The target was a phosphoesterase from Planctomycetia.

Target sequence: MKLGILSDTHGNIENTKRAMDIFRLHGVSEIIHCGDVGSAEVVKILAEIPCHFVFGNTDMPGTIRKAVLEAGQTCWDYLGTIEREGSQIAFLHGHDWRTLEELVQSGRFQLICTGHTHEFHWMIHGETKLLNPGALHRTAAPSVAILKLPELQVELERV

Starting minibinder sequence: MLPERLKRRMADAVARFQATGRPDAEEVYRIAAELGIELPPNNEDYLRDLLIILAAGPVEIVRRQ

Predicted structure:
């Protein structure tokens, strides 16, 4: 299966629509948004595919939670965890670095998805992989990530 | 093969980060430059994520194209 991973949309409607086009083209069946959503309109655009959301440090939680629930999607507040095709996957914005450190040190997750830094990264320590898909706003290089399961193969897509 | 001097400098940087919660950005960038590794400039939050995973053990950073 393919997951679409994005973050730090900050209400950028144009780049969110481009990201959705990329996800559809690649056959993405589920989306994870790693926070700093920025507006309800971003939620509505992403909601055409099953989507998980966490809050970033710039989000207004009540506004984002309401939009996510009204769109029939899943809001995890600050930390989400799912299991797909044998992989334990955590996702959080990463501005709470103590929580991120605890997740990495636990060894419980094959994949940890973050945002916040506005920089793509794919960092590998043993069985644990740390992914940041980059940002869709406030960056020279807007990007999203597509993750193929169960292989945990990542593709960076420029938006 | 990583020079033992650079291994110790990086281990010290990780230890300081774990004790203080603050990346020693100048030292991390200096070590990266000596290793020929390009890191995003002026991004303390990125360095924090890197130091977090380095604290768990050896790490491979996949360079983007």
């Amino acid at each position: 299966m393919k997951l679409g991973i994005l973050s730090d949309t900050h209400g950028n409607i144009e780049n969110t629509k481009r990201a959705m086009d990329i996800f559809r083209l690649h056959g993405v069946s589920e989306i994870i948004h790693c926070g700093d959503v920025g507006s309800a309109e971003v939620v509505k655009i992403l909601a055409e595919i099953p989507c998980h959301f966490v809050f970033g440090n710039t989000d207004m939680p009540g506004t984002i939670r309401k939009a996510v629930l009204e769109a029939g999607q899943t809001c995890w507040d600050y930390l989400g965890t799912i299991e797909r095709e044998g992989s334990q996957i955590a996702f959080l914005h990463g501005h709470d670095w103590r929580t991120l450190e605890e997740l990495v040190q636990s060894g419980r997750f094959q994949l940890i998805c973050t945002g916040h830094t506005h920089e793509f990264h794919w960092m590998i320590h043993g069985e644990t992989k740390l992914l940041n898909p980059g940002a869709l706003h406030r960056t020279a290089a807007p990007s999203v990530a597509i993750l193929k399961l169960p292989e945990l193969q990542v593709e960076l897509e420029r938006v | 093969m990583l020079p033992e001097r650079l291994k110790r400098r990086m281990a010290d940087a990780v230890a300081r980060f774990q004790a203080t919660g603050r990346p020693d950005a100048e030292e991390v960038y200096r070590i990266a430059a000596e290793l020929g590794i390009e890191l995003p400039p002026n991004n303390e939050d990125y360095l924090r994520d890197l130091l977090i995973i380095l604290a768990a053990g050896p790490v491979e950073i996949v360079r983007r194209q």

All structures and effects described here came from computational modelling of the complex, and none was measured.

The first mutant, I61V, shortened a residue in the binder's C-terminal loop that only grazed target W122 and M123. It underperformed the starting design in silico and could not be placed reliably on the target. The slight contacts of I61 did not explain this result, and the starting design remained the parent.

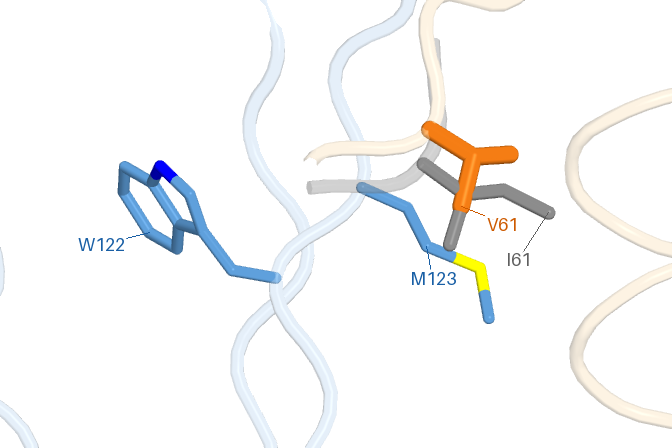
I61V beside target W122 and M123, with the old side chain in gray, the new one in orange and target residues in blue. Here and below, any dashes link polar atoms that lie close in one sampled model; the text goes by what most predictions agree on, which may be fewer bonds.

I61A+R64L trimmed the same residue further and replaced binder R64, which formed a salt bridge with target E119, lay against F120 and L156, and sat near the like-charged R158. The pair was predicted to diminish binding sharply. No dependable binding mode emerged, and the two changes could not be separated, although the first mutant suggested that shortening I61 contributed.

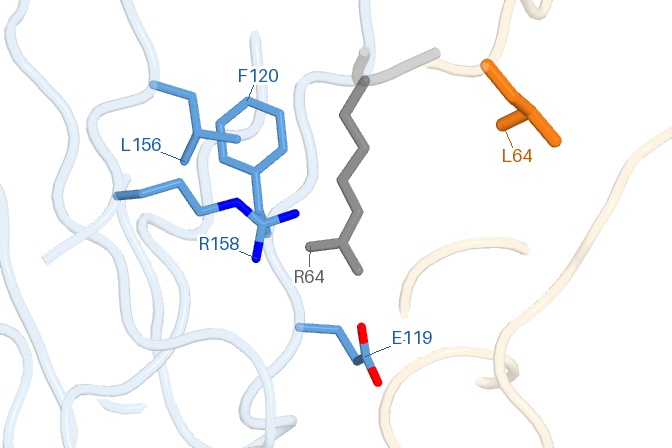
R64L laid onto the parent's pose, with target E119, F120, L156 and R158.

E60W changed a binder loop residue that rested against target I124 and paired with it through backbone hydrogen bonding. This mutant was a far poorer predicted binder, and its placement was uncertain. Tryptophan retains the backbone groups needed for pairing, so its bulky ring may instead have hindered the loop's approach to the target strand.

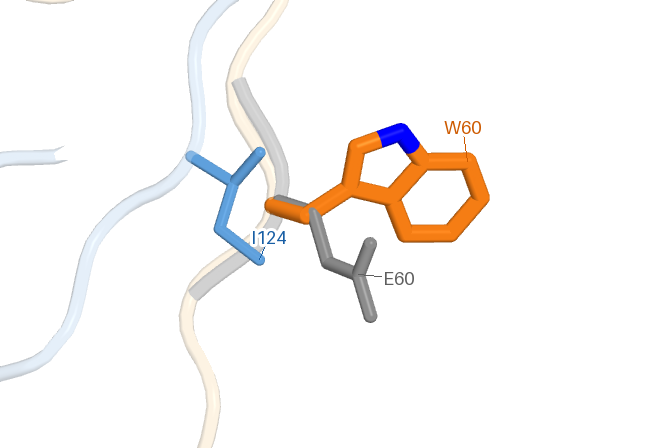
E60W with target I124.

N43Q+D45N altered two polar contacts near the start of binder helix 3. N43 hydrogen-bonded to the backbone of target T117, while D45 leaned on and hydrogen-bonded to target H116. Together the changes were predicted to be strongly deleterious, and the complex was left poorly defined. The extra methylene of glutamine could have misplaced the amide at position 43, but neither change was tested alone.

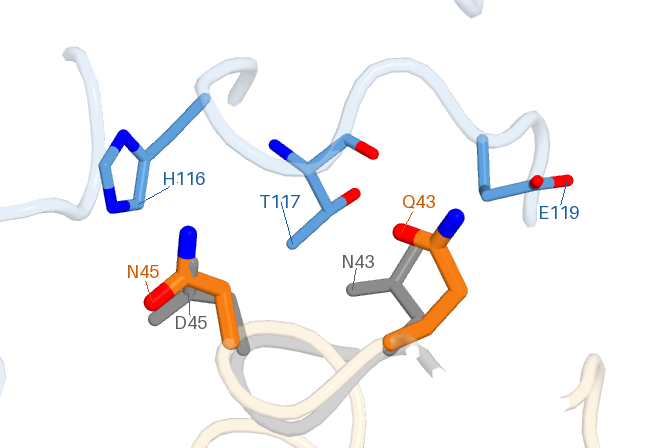
N43Q and D45N with target H116, T117 and E119.

N43G+A56M removed the side chain that reached the target T117 backbone and enlarged binder A56, which touched target H125 at the end of helix 3 and hydrogen-bonded to it through its own backbone. The mutant underperformed badly in silico and gave no trustworthy pose. Glycine cannot supply a side-chain hydrogen bond and also loosens loops, but the methionine could equally have been responsible.

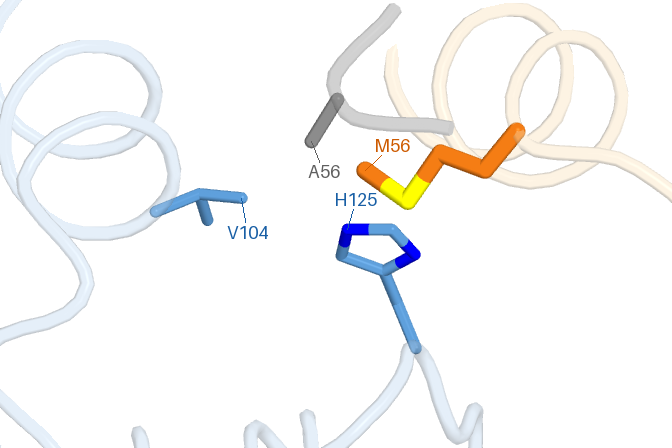
A56M laid onto the parent's pose, with target V104 and H125.

A56M+R64E combined the same methionine near target H125 with a charge reversal at binder R64, the salt-bridge partner of target E119. A large loss of binding was predicted, again without a reliable arrangement of the chains. A glutamate at position 64 might be repelled by E119 and would suit the nonpolar F120 and L156 poorly, although its effect was confounded with that of A56M.

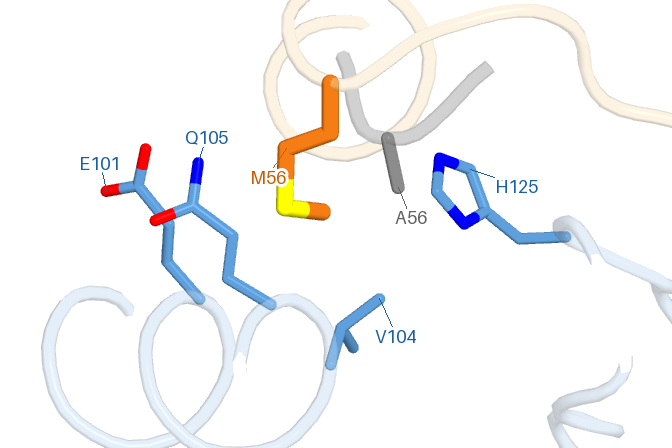
A56M with target E101, V104, Q105 and H125.

R64F placed an aromatic ring where the binder's arginine had bridged to target E119 and contacted F120 and L156. The change was predicted to boost binding greatly, and this mutant became the parent. F64 kept the contacts with F120 and L156 and extended them to target W122 and V154. Covering this hydrophobic patch probably outweighed the lost salt bridge, and removing a positive charge near target R158 may also have helped.

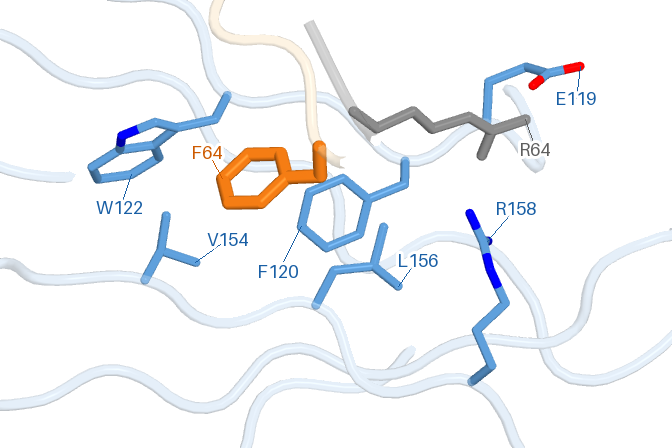
R64F with target E119, F120, W122, V154, L156 and R158.

M1S+A56K changed the binder's first residue, which had no persistent contact with the target, and the alanine beside target H125. The mutant outperformed its parent in silico and replaced it. S1 stayed off the interface. K56 kept the interactions with H125, lay along target V104 and T128, and hydrogen-bonded to the V104 backbone. Nearby, binder I52 gained a backbone hydrogen bond to target Q105, and binder I53 reached V104. Lysine's nonpolar stem and polar tip plausibly suited this site, though its contribution was not isolated from that of M1S.

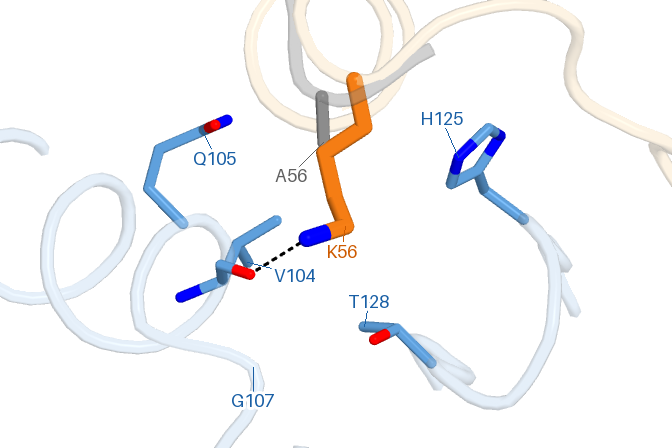
A56K with target V104, Q105, G107, H125 and T128.

D12P+A13V+I53L changed two residues of binder helix 1 that made no lasting target contact, along with I53 of helix 3, which sat against target V104, M123, H125 and L130. The result was a better predicted binder, and all three changes were carried forward. P12 and V13 remained away from the target, while L53 contacted M123, I124 and H125. Binder I52 lost its bond to target Q105, and binder K56 and V59 lost contact with target T128 and M123, respectively. These contacts did not readily explain the gain, which could have reflected either leucine's shape or an indirect effect of helix 1.

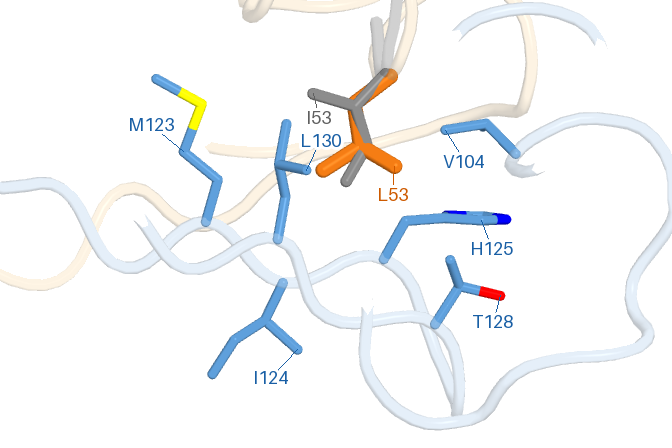
I53L with target V104, M123, I124, H125, T128 and L130.

D45S+D49N+L50M altered the first half of binder helix 3. D45 hydrogen-bonded to target H116, D49 lay loosely near target L100, T114, T117, H121 and L130, and L50 rested on target M123. The combination was predicted to be highly deleterious and yielded no credible pose. Serine may have been too short to reach H116, but the neutralized D49 or the more flexible methionine could also have mattered.

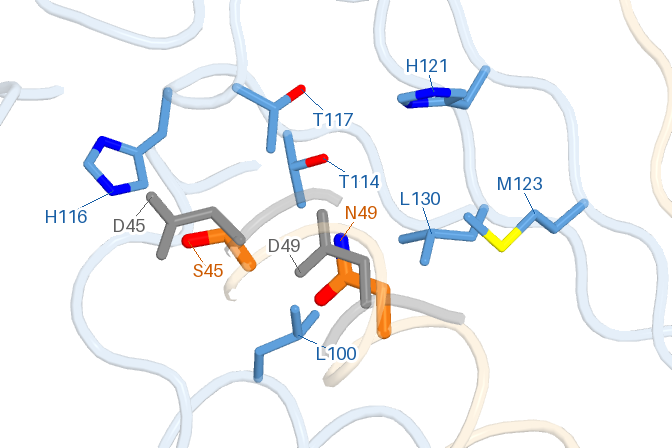
D45S and D49N with target L100, T114, H116, T117, H121, M123 and L130.

V59M lengthened a binder loop residue that only brushed target M123, I124 and H125. It was predicted to diminish binding substantially. M59 found no stable contact with the target, and farther along the loop, V62 lost its backbone pairing with target W122 while F64 lost contact with F120 and W122. Valine's branched side chain favors an extended backbone and may have held this segment in register with the target strand.

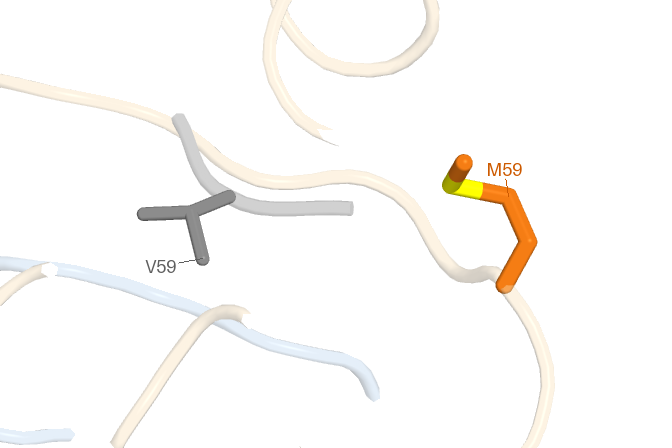
V59M with the parent binder laid onto the mutant's pose, and no target residue close enough to be drawn.

I61V, at the binder residue skirting target W122 and M123, was then tested in the current parent. Once more it gave a poorer predicted binder. This time the complex was defined, with V61 making the same marginal contacts and binder K56 losing its hydrogen bond to the target V104 backbone. The cost was presumably indirect, perhaps arising from how isoleucine supported the loop.

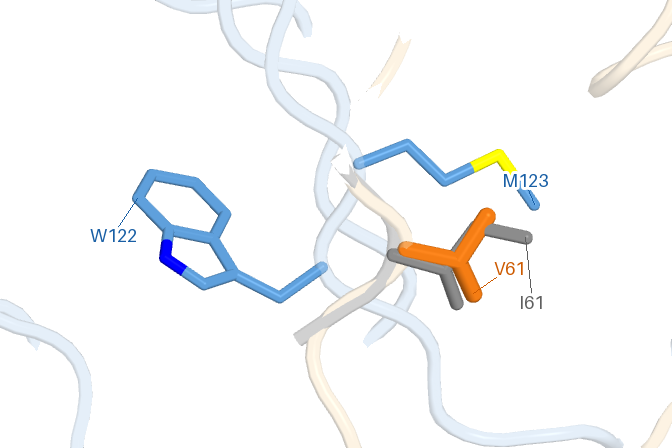
I61V with target W122 and M123.

P40A+E60L changed the binder proline that contacted target E119 and the glutamate whose backbone paired with target I124. The mutant underperformed in silico. A40 still touched E119, and L60 kept the pairing and added side-chain contact with I124. Binder D49 gained a hydrogen bond to target H121, whereas binder Y46 lost contact with E119. The added contacts were evidently insufficient, and either the loss of proline's rigidity or a nonpolar residue at position 60 could have been at fault.

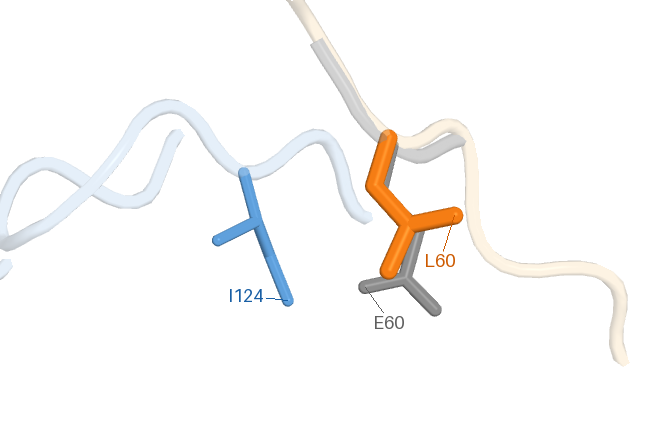
E60L with target I124.

D45N+E60D removed the charge from the binder's partner for target H116 and shortened the acidic residue paired with target I124. The changes were predicted to be roughly neutral, and the parent was kept. N45 maintained the hydrogen bond to H116 and also touched target T117, which binder Y46 no longer did, while D60 preserved the backbone pairing. Position 45 thus seemed to need a hydrogen-bonding group more than a charge. This cast suspicion on N43Q in the earlier N43Q+D45N mutant, although that had a different parent.

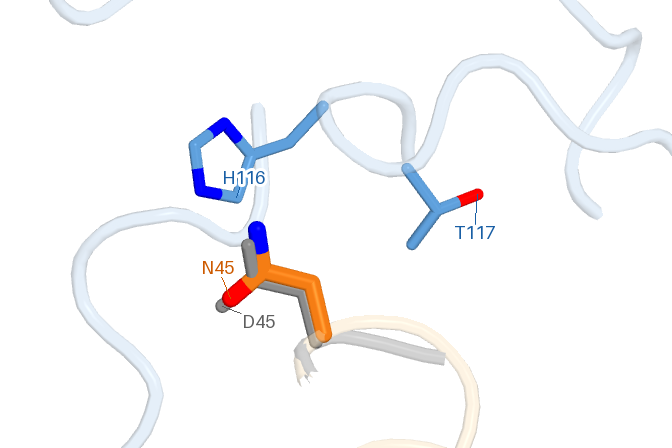
D45N with target H116 and T117.

Y46A+L53I removed a binder ring that spanned target T117, E119, H121 and M123, and restored isoleucine where L53 met target M123, I124 and H125. This was a much poorer predicted binder, with no well-supported pose. Because earlier parents had accommodated I53, loss of the broad tyrosine surface was the likelier cause, though it was not isolated.

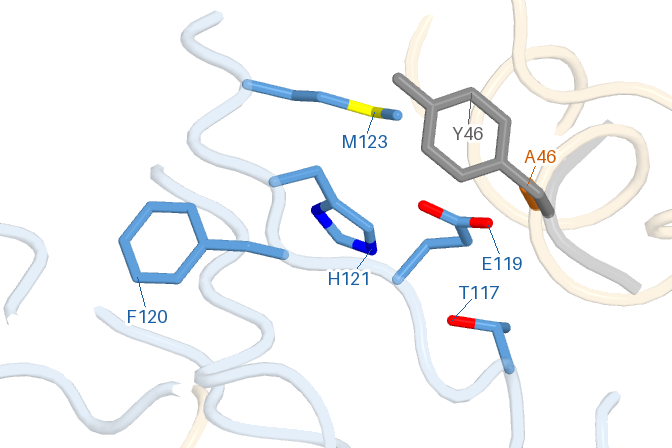
Y46A laid onto the parent's pose, with target T117, E119, F120, H121 and M123.

Y46F removed only the hydroxyl from that binder tyrosine, which lay across target T117, E119, H121 and M123. The mutant fell far below its parent in silico. F46 retained these contacts except for E119. New contacts from binder L53 to target V104 and binder I61 to M123 did not compensate, nor did a backbone hydrogen bond from binder Q65 to target R158. The hydroxyl probably suited the polar surroundings of E119, although no specific hydrogen bond had been assigned to it.

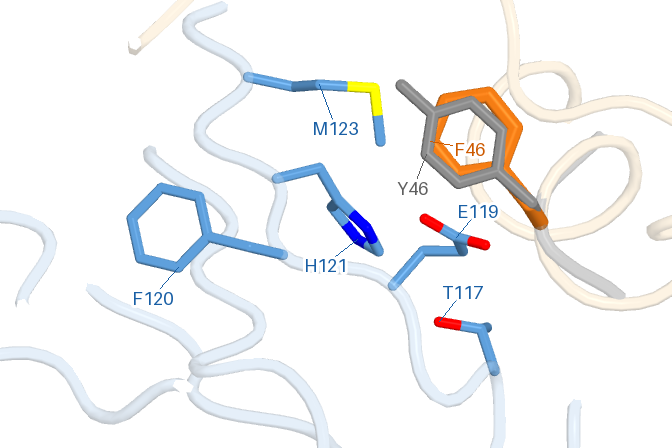
Y46F with target T117, E119, F120, H121 and M123.

P58D replaced the proline just after binder helix 3, whose backbone hydrogen-bonded to target H125. Predicted binding was essentially unchanged, and the change was not adopted. D58 made the same bond, consistent with an interaction that did not require the proline ring.

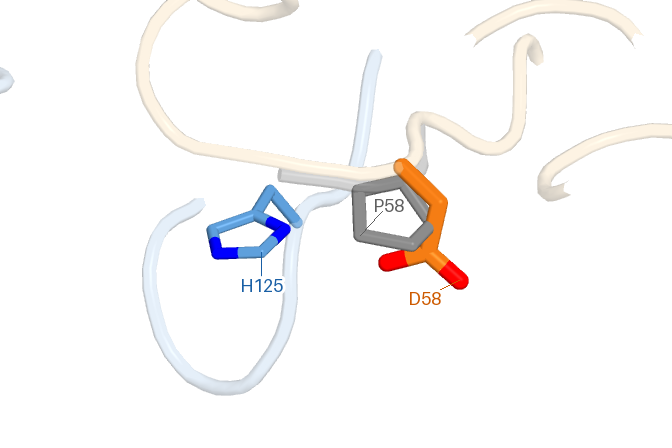
P58D with target H125.

K56S+P58R+I61F changed the binder lysine that engaged target V104 and H125, the proline bonded to H125, and the isoleucine at the edge of target W122 and M123. The set was predicted to diminish binding severely. S56 touched H125 and bonded to it through its backbone but did not reach V104. R58 lost its hydrogen bond and only skimmed target I124, H125 and G126, while F61 settled against M123. Binder G57 gained a backbone bond to H125, binder L53 reached target V104 and L130, and binder L50 left M123. The end of helix 3 appeared to have been reseated less favorably, but no single change could be blamed.

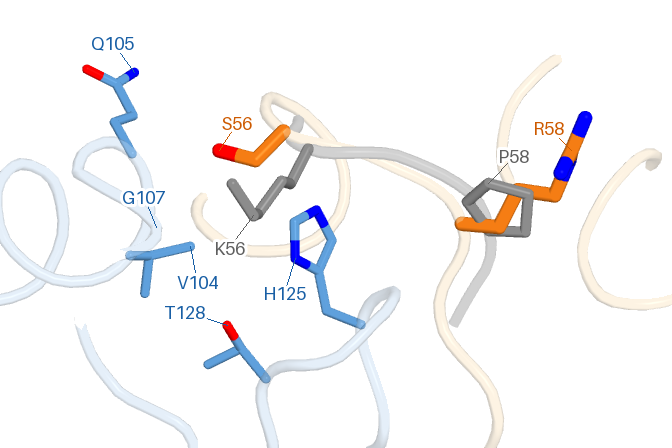
K56S and P58R with target V104, Q105, G107, H125 and T128.

I52W enlarged the residue of binder helix 3 that nestled against target W97, L100, E101 and V104. The change was predicted to be markedly deleterious. W52 touched the same residues, binder L53 gained contact with target L130 and a backbone bond to H125, and binder K56 formed a salt bridge with E101. However, binder F17 lost contact with W97, and binder D45 lost both its contact and its hydrogen bond with target H116. The larger ring may have tilted the helix, lifting its beginning away from the target.

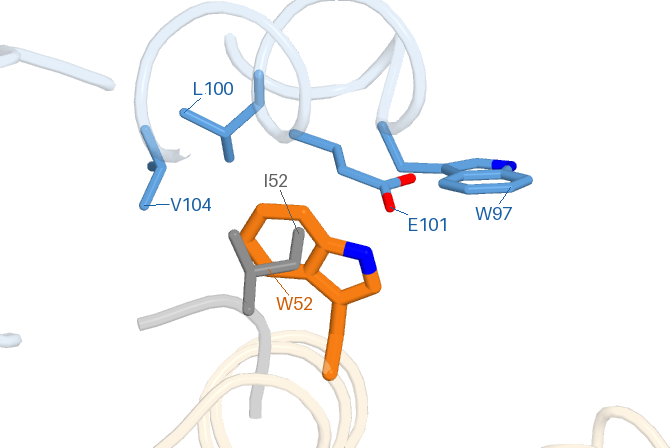
I52W with target W97, L100, E101 and V104.

The best design overall was therefore the parent established by D12P+A13V+I53L, which also carried R64F and M1S+A56K. It was a far better predicted binder than the starting design, and its interface was modelled with confidence.

Final sequence: SLPERLKRRMAPVVARFQATGRPDAEEVYRIAAELGIELPPNNEDYLRDLLILLAKGPVEIVRFQ

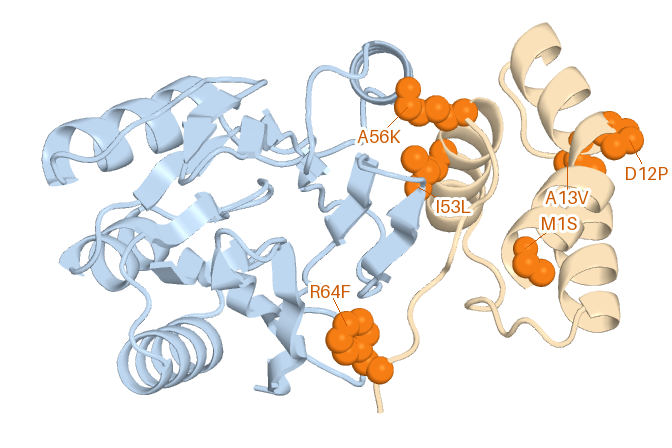
The final complex, with the target in pale blue, the binder in pale orange and side chains that differ from the start as orange spheres.

Overall, the predictions favored a binder that laid helix 3 across the target and followed it with an extended segment paired to the strand bearing target W122 and I124. The clearest preference was for phenylalanine at binder position 64, over the hydrophobic patch of target F120, W122, V154 and L156. Along helix 3, they favored tyrosine with its hydroxyl at position 46 and a compact aliphatic residue at 52, beside the target W97 that binder F17 and R48 also contacted. Binder L50 and L53 covered target M123, and K56 reached target V104 and H125, although these residues were only ever varied alongside others. The same caveat applied to the polar contacts, where the models favored asparagine at binder position 43 for the target T117 backbone and aspartate or asparagine at 45 for target H116.

In the extended segment, binder positions 58, 60 and 62 hydrogen-bonded through their backbones, and aspartate was tolerated at 58 and 60. Binder V59 and I61 were best retained despite their slight contact with the target. The predictions argued against tryptophan at 52 or 60, methionine at 59, valine at 61 and phenylalanine at 46, and against accepting new local contacts at the expense of established ones elsewhere in the interface.